User: The target is an Asp23/Gls24 family envelope stress response protein from Chloroflexota.

Target sequence: MSETNPLGNIFVSHRAIASIAHMAAIESYGVVGLAAKNLAEDLANKIVKDPSKGVEVEFKDDGIIVDLYIIVEYGTRIKMVTSSVAENVRYQIEKWLELPVKEVNVHVRGLRISDTD

Starting nanobody, numbered sequentially along its chain: QVQLQESGGGLVQAGGSLTLSCAVSGLTLSKAVMGWFRQAPGKEREFVAAIVPLFELIYYTDSVKGRFTISRDNAKNTVFLQMNSLKPEDTAVYYCAAYGISKGPGLKEPEQYDYWGQGTQVTVSS

Predicted complex (target, then binder):
Amino acid sequence: MSETNPLGNIFVSHRAIASIAHMAAIESYGVVGLAAKNLAEDLANKIVKDPSKGVEVEFKDDGIIVDLYIIVEYGTRIKMVTSSVAENVRYQIEKWLELPVKEVNVHVRGLRISDTD
Amino acid sequence: QVQLQESGGGLVQAGGSLTLSCAVSGLTLSKAVMGWFRQAPGKEREFVAAIVPLFELIYYTDSVKGRFTISRDNAKNTVFLQMNSLKPEDTAVYYCAAYGISKGPGLKEPEQYDYWGQGTQVTVSS
């Protein structure tokens, strides 16, 4: 018997949710990567590798609230990108974890201007 | 290129234990969903257990909960199925399977899995 997800919601860690959200976000068209919530201004557009650095999770009585901090490809329609990310993140969390998602808030922290990547 | 190799099957009396191993090459466990399925004669292949290391998730079919434990050793790129309190109805060929995590959930469906081992026979005598 595993403690990681015996009934789902009670034992789900921030790291599990953050990892799912991270993967869902970077799969979305127009997303370059995630950024840290607390960016120093001279580190703008810094892509983080650790999912827990760009995803915040809050547990509420009626579900969870997820905050993502993304870097978007320059020249994309930002409102469409953020809506698509929010939809995909909600879908993946609910499908993998069977966990109600109350809110997905997507914050754009930077734009990738270079075409080299 | 991806290869899965099961071992540890055999004949055991009811109430006994076995540990199955699945050695994985060509695929990193942190990017995969790893599953165990079983198929008894004349029956369809059925889901037993799965582990998703990247998300730290583990799933079991109801009939094995509390008796079977799936685990992994990332350094050895190996997945295990510890089977305790075995029953004659656990008799089957056990298969290790994998698919890339970006393909999505659906881990209980055999059709979701792209890579399969050869299978190892587990026989539980009454």
């Amino acid at each position: 018997m595993s403690e990681t997800n015996p009934l789902g919601n009670i034992f789900v860690s921030h790291r599990a949710i953050a990892s799912i959200a991270h993967m869902a976000a970077i799969e979305s068209y127009g997303v370059v990567g995630l950024a840290a919530k607390n960016l120093a201004e001279d580190l703008a557009n810094k892509i983080v590798k650790d999912p827990s650095k760009g995803v915040e999770v809050e547990f509420k009585d009626d579900g969870i609230i997820v905050d993502l901090y993304i870097i978007v490809e320059y020249g994309t329609r930002i409102k469409m990108v953020t809506s698509s990310v929010a939809e995909n993140v909600r879908y993946q969390i609910e499908k993998w974890l069977e966990l109600p998602v109350k809110e997905v808030n997507v914050h754009v922290r930077g734009l990738r201007i270079s075409d080299t990547d | 290129q991806v290869q899965l190799q099961e071992s540890g099957g055999g004949l055991v009396q009811a109430g006994g234990s076995l540990t199955l191993s699945c050695a994985v090459s060509g695929l990193t466990l942190s990017k995969a969903v790893m599953g165990w399925f079983r198929q008894a004669p004349g029956k369809e292949r059925e889901f037993v257990a799965a582990i998703v290391p990247l998300f730290e998730l583990i799933y079991y079919t109801d009939s094995v909960k509390g008796r079977f434990t799936i685990s992994r050793d990332n350094a050895k790129n190996t997945v295990f199925l510890q089977m305790n309190s075995l029953k004659p109805e656990d008799t089957a060929v056990y298969y290790c399977a994998a698919y890339g995590i970006s393909k999505g959930p659906g881990l209980k469906e055999p059709e979701q899995y792209d890579y399969w081992g050869q299978g190892t026979q587990v026989t539980v005598s009454s």

Expert: All structures and changes in binding discussed here are computed, and no measurement confirms them.

User: What do V52L in the binder's CDR2 and G104N in its CDR3 do?

Expert: They are expected to reduce affinity. V52 rests against the target's W96, which G104 only grazes. Both replacements add bulk near that ring and may crowd it, but the variant has no reliable pose to show this. The starting nanobody remains the current lead.

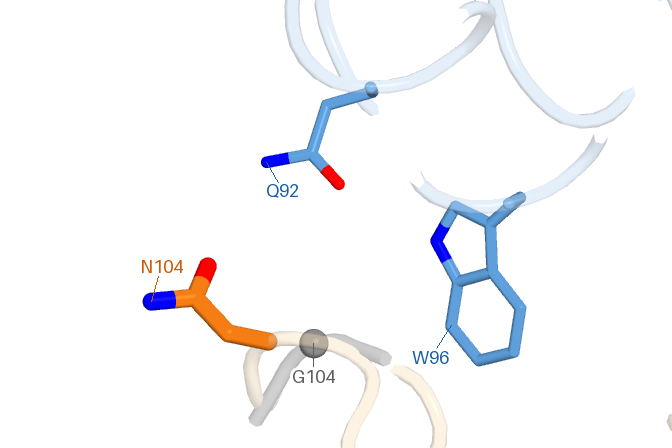
G104N overlaid on the earlier pose near target Q92 and W96, with the old side chain gray, the new one orange and target residues blue. Each close-up shows one of several predicted models, with close polar atoms joined by dashes; the text follows the consensus of the predictions, so the two can differ.

User: How about L57W in CDR2 with G104V?

Expert: Predicted affinity decreases sharply. Binder L57 makes a hydrophobic contact with target L97, where tryptophan may be too large, and valine removes glycine's backbone freedom at 104. The new contacts are uncertain, so either could be responsible.

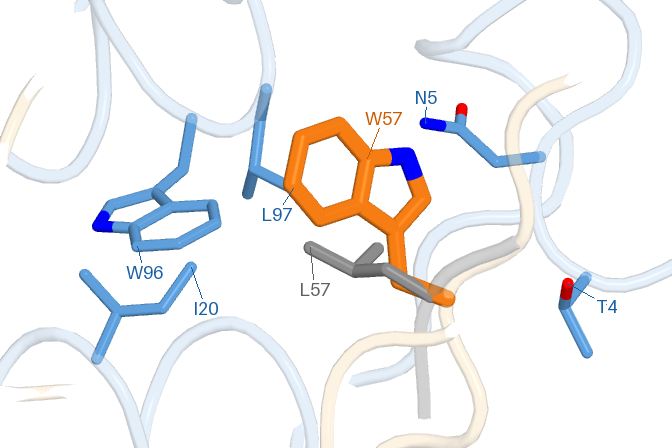
L57W overlaid on the earlier pose near target I20, W96 and L97.

User: And F55D with E56D, both in CDR2?

Expert: This design comes out far behind in the prediction, with no dependable placement. Binder F55 covers target S19, I20, M23 and W96, while E56 just brushes R15. Putting a charged aspartate against that largely nonpolar patch is the likelier problem.

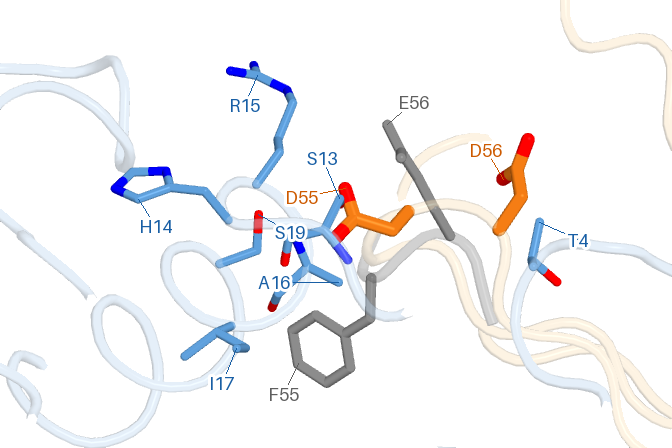
F55D and E56D overlaid on the earlier pose near target R15, A16 and S19.

User: What about Y99I and I101L in CDR3?

Expert: They are predicted to impair binding severely. Binder I101 lies against target M23 and W96, and Y99 skims W96. Both replacements are hydrophobic, so altered shape may matter, though the model cannot place the variant well enough to tell.

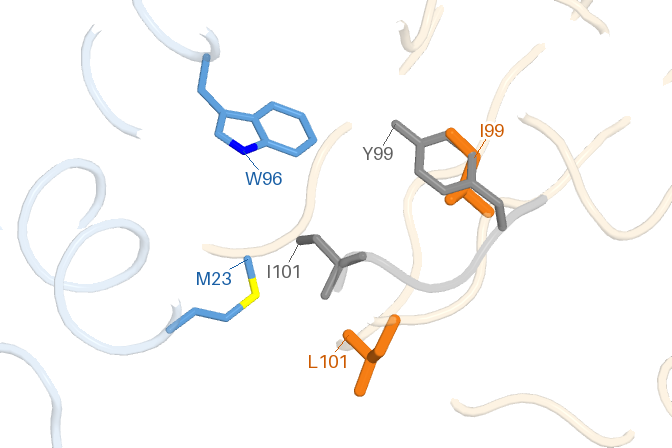
I101L and Y99I overlaid on the earlier pose near target M23 and W96.

User: What happens with E56G and, in CDR3, G100S?

Expert: Predicted affinity is essentially unchanged. Glycine gives up the faint contact between binder E56 and target R15, and position 100 has no lasting target contact as either residue. Little seems to depend on them in this pose, and the current lead stays.

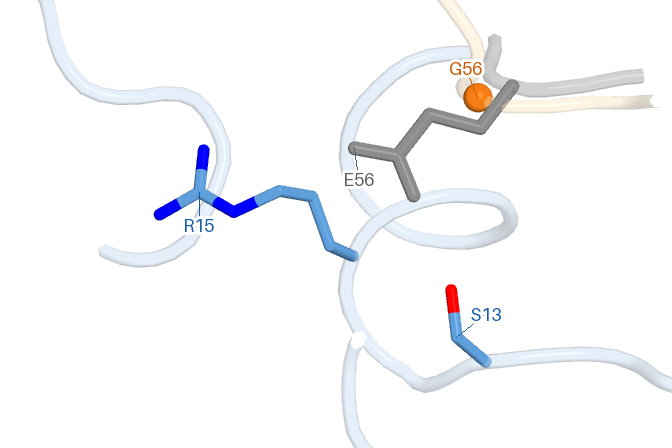
E56G near target S13 and R15.

User: What of L57T with P105Y in CDR3?

Expert: The pair underperforms badly in silico. Binder L57 sits against target L97, and P105 against K95 and W96. Threonine offers less nonpolar surface, and tyrosine replaces a compact ring that constrains the loop. Both are plausible costs, but the resulting pose is unresolved.

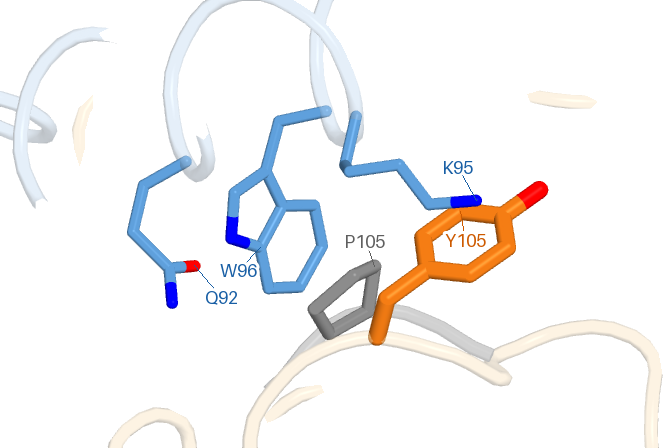
P105Y overlaid on the earlier pose near target Q92, K95 and W96.

User: And Y59I in CDR2 with I101M?

Expert: They come out about level in the prediction. Binder Y59 hydrogen-bonds to the backbone of target W96, whereas I59 leans on target I10. M101 only grazes W96, where isoleucine engages both M23 and W96. The new hydrophobic contact may offset these losses. Neither substitution is kept.

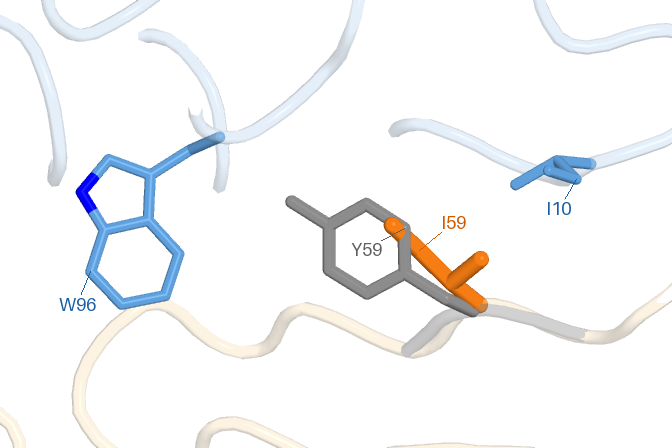
Y59I near target I10 and W96, with the old binder overlaid on the new pose.

User: How does V52Y fare with L107T in CDR3?

Expert: A large drop in affinity is predicted. Binder V52 and L107 both press against target W96. Tyrosine may overfill one spot while threonine leaves the other poorly covered, although no trustworthy pose supports that reading.

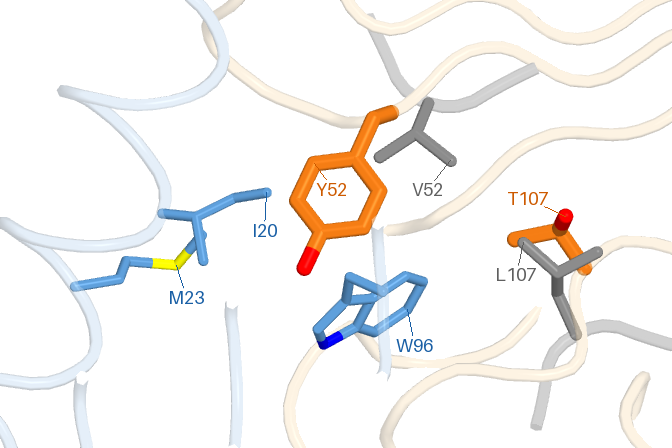
V52Y and L107T near target I20, M23 and W96.

User: What about I58L in CDR2 with G104S?

Expert: This design falls behind in the prediction, and its placement is uncertain. Binder I58 has no persistent target contact, and G104 is at the edge of target W96, so contacts explain little. Asparagine, valine and serine at 104 all accompany losses, suggesting that the loop prefers glycine, though none is tested alone.

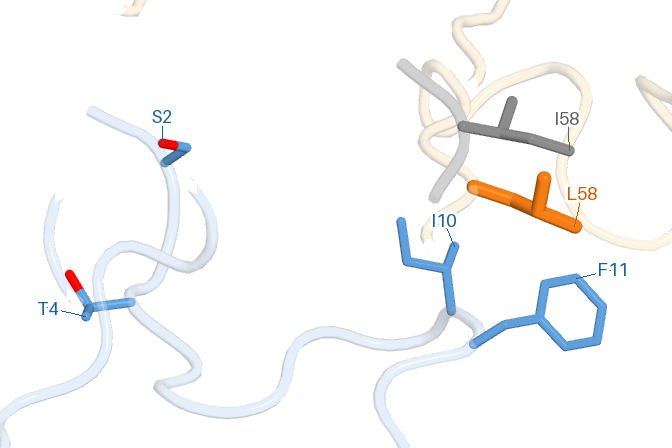
I58L near target T4, I10 and F11.

User: And F55H with I58D?

Expert: They are expected to reduce affinity greatly. Histidine keeps a ring but is smaller and more polar than binder F55, probably a poor match for target I20, M23 and W96. Aspartate at 58 replaces no steady contact but might disturb CDR2. The model finds no convincing pose.

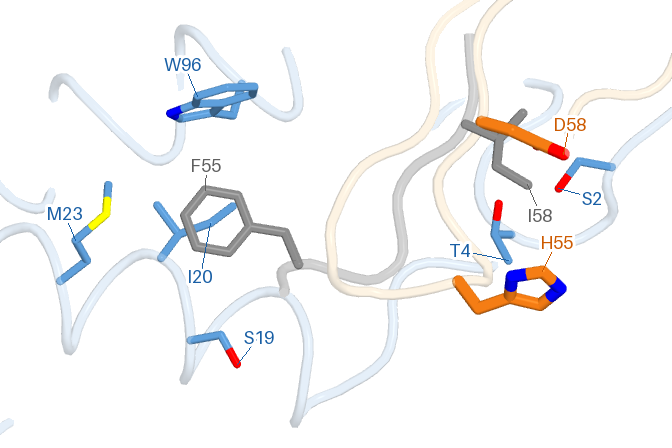
F55H and I58D overlaid on the earlier pose near target S19, I20, M23 and W96.

User: What do L57A and, in CDR3, S102N do?

Expert: Predicted affinity decreases. Alanine removes most of the side chain that meets target L97, while binder S102 has only a glancing contact with target E27. The new arrangement is unclear, but losses with tryptophan, threonine and alanine hint that leucine's size suits position 57.

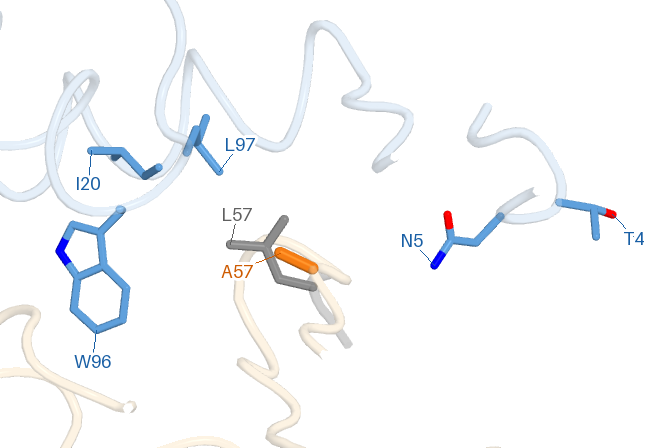
L57A near target I20, W96 and L97.

User: How about F55T with Y99F?

Expert: The design underperforms heavily in silico and cannot be placed reliably. Threonine is probably too small to span target S19, I20, M23 and W96 as binder F55 does. Y99F merely removes a hydroxyl from a residue in marginal contact with W96, so position 55 is the stronger suspect.

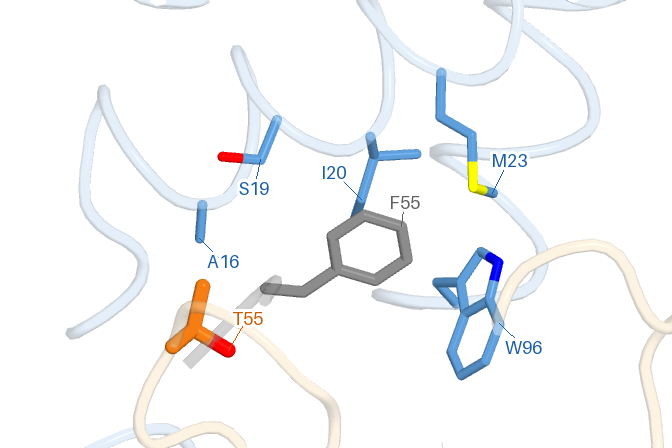
F55T overlaid on the earlier pose near target S19, I20, M23 and W96.

User: What about L54I in CDR2 with L107W?

Expert: The pair is predicted to improve binding and becomes the current lead. Binder L54 only brushes target S19, whereas I54 settles against M23. W107 keeps leucine's contact with target W96 while offering a broader, aromatic surface. Better hydrophobic coverage may explain the gain, but the pose also shifts, and neither substitution can be credited alone.

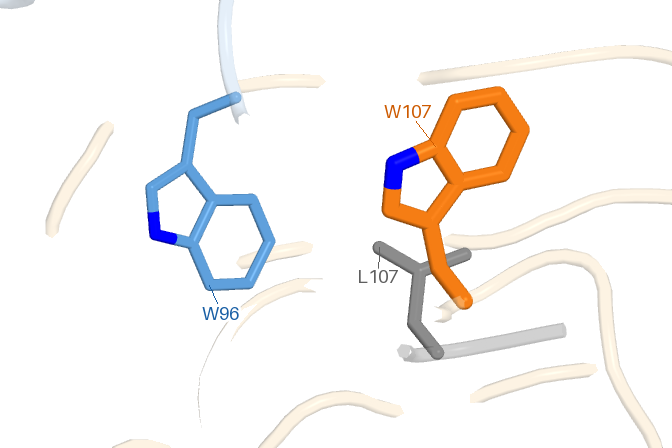
L107W beside target W96.

User: And E56Y with S102K?

Expert: Predicted affinity increases, and both substitutions join the current lead. In the shifted pose, binder E56 forms a salt bridge with target R15, and Y56 trades it for packing against the same residue. An aromatic face can suit arginine's flat, charged end, perhaps better than an exposed ion pair does. Neither serine nor lysine at 102 holds a target contact, so its contribution is unclear.

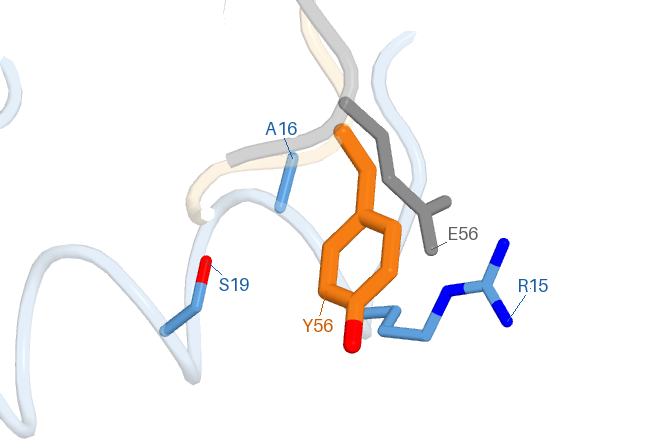
E56Y near target R15, A16 and S19.

User: What happens with Y99R and G100D?

Expert: This design outperforms the current lead in silico and replaces it. Local contacts do not explain why: binder R99 skims target W96 as tyrosine does, and position 100 still has no stable contact. Elsewhere, binder P105 gains target Y91 and Q92, and I54 recovers its M23 contact, which the preceding lead lacks. The charged pair may act indirectly by adjusting how CDR3 sits.

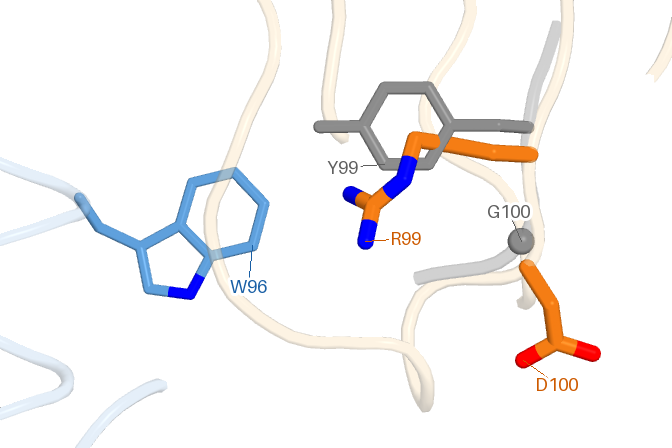
Y99R and G100D near target W96.

User: What about V52F with F55W?

Expert: They come out far behind in the prediction. Binder V52 and F55 both touch target W96, with F55 also covering S19, I20 and M23. Enlarging both may overcrowd that surface, though the variant's pose is too uncertain to say. Every larger residue tried at 52, and every replacement at 55, belongs to a design predicted to lose affinity.

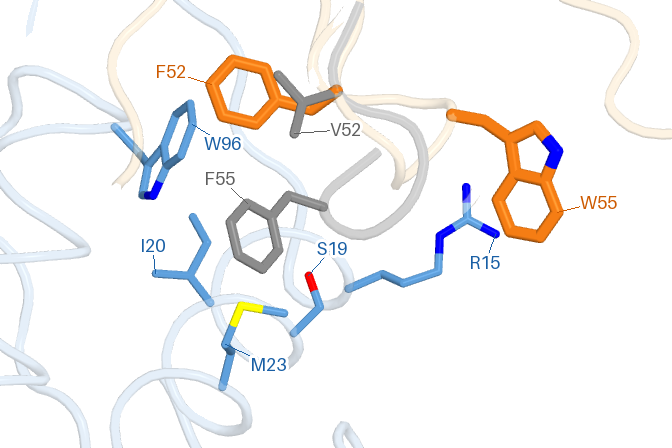
F55W and V52F overlaid on the earlier pose near target S19, I20, M23 and W96.

User: And I54L with P105Y?

Expert: They are predicted to impair binding greatly, leaving no credible pose. In the current lead, binder I54 touches target M23 and makes a backbone hydrogen bond to S19, while P105 nestles against Y91, Q92, K95 and W96. P105Y again accompanies a large loss, suggesting that tyrosine fits poorly there, although the return to leucine may also contribute.

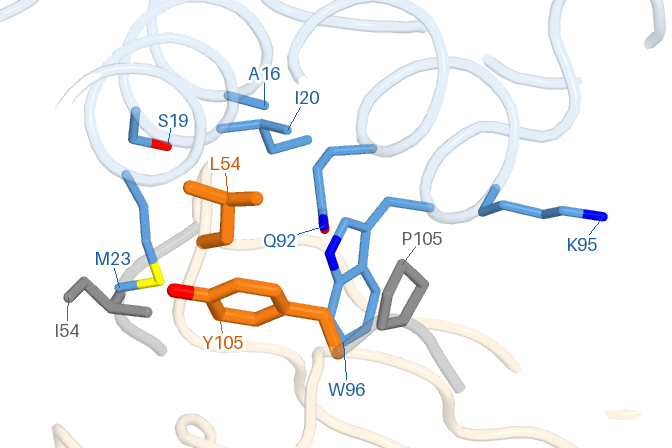
P105Y and I54L overlaid on the earlier pose near target S19, M23, K95 and W96.

User: How do Y56E and D100G fare?

Expert: They are expected to reduce affinity, so the current lead stays. Binder E56 still lies against target R15 but forms no salt bridge, and position 100 remains without a steady contact. Binder I54 loses both its hydrogen bond to target S19 and its M23 contact. Y56, D100 or both may therefore help seat that part of CDR2.

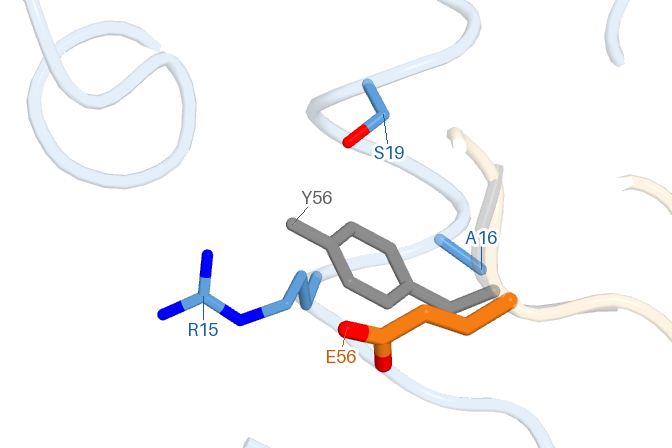
Y56E near target R15, A16 and S19.

User: Which design is best overall?

Expert: The one carrying L54I, E56Y, Y99R, G100D, S102K and L107W. It comes out far ahead of the start in the prediction, with a confidently modelled interface.

Final sequence: QVQLQESGGGLVQAGGSLTLSCAVSGLTLSKAVMGWFRQAPGKEREFVAAIVPIFYLIYYTDSVKGRFTISRDNAKNTVFLQMNSLKPEDTAVYYCAARDIKKGPGWKEPEQYDYWGQGTQVTVSS

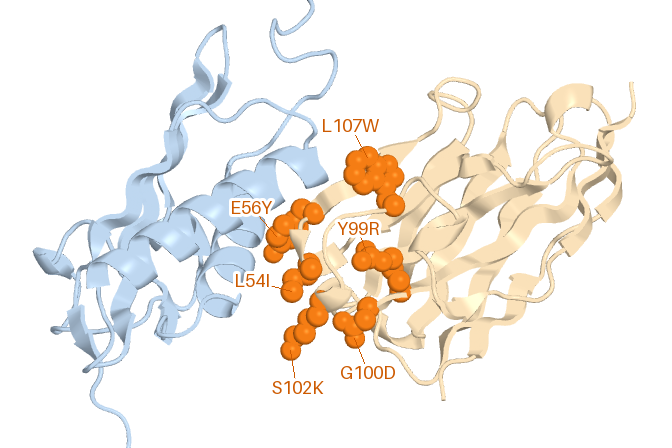
The final complex, with the target pale blue, the binder pale orange and side chains that differ from the start as orange spheres.

User: What does this target want from a binder?

Expert: The predictions favor a close hydrophobic fit around the target's helical residue W96. Binder V33, V52, F55, L57, I101, P105 and W107 surround it, and Y59 hydrogen-bonds to its backbone, though a design without that bond is predicted to do about as well. Shape appears to matter: a small valine at 52, phenylalanine at 55 across target S19, I20 and M23, leucine at 57 against target L97, and compact proline at 105 against target Y91, Q92 and K95.

At the edges, the predictions favor binder I54 against target M23 and S19, aromatic Y56 on target R15, and a large W107 reaching target E98, which also forms a salt bridge with binder K108. Binder R99, D100 and K102 accompany predicted gains without firm contacts of their own.

The predictions argue against extra bulk at binder position 52, polar or larger residues at 55, resizing 57, replacing G104, tyrosine at 105 and threonine at 107. Because all substitutions come in pairs, these preferences for individual positions remain inferences.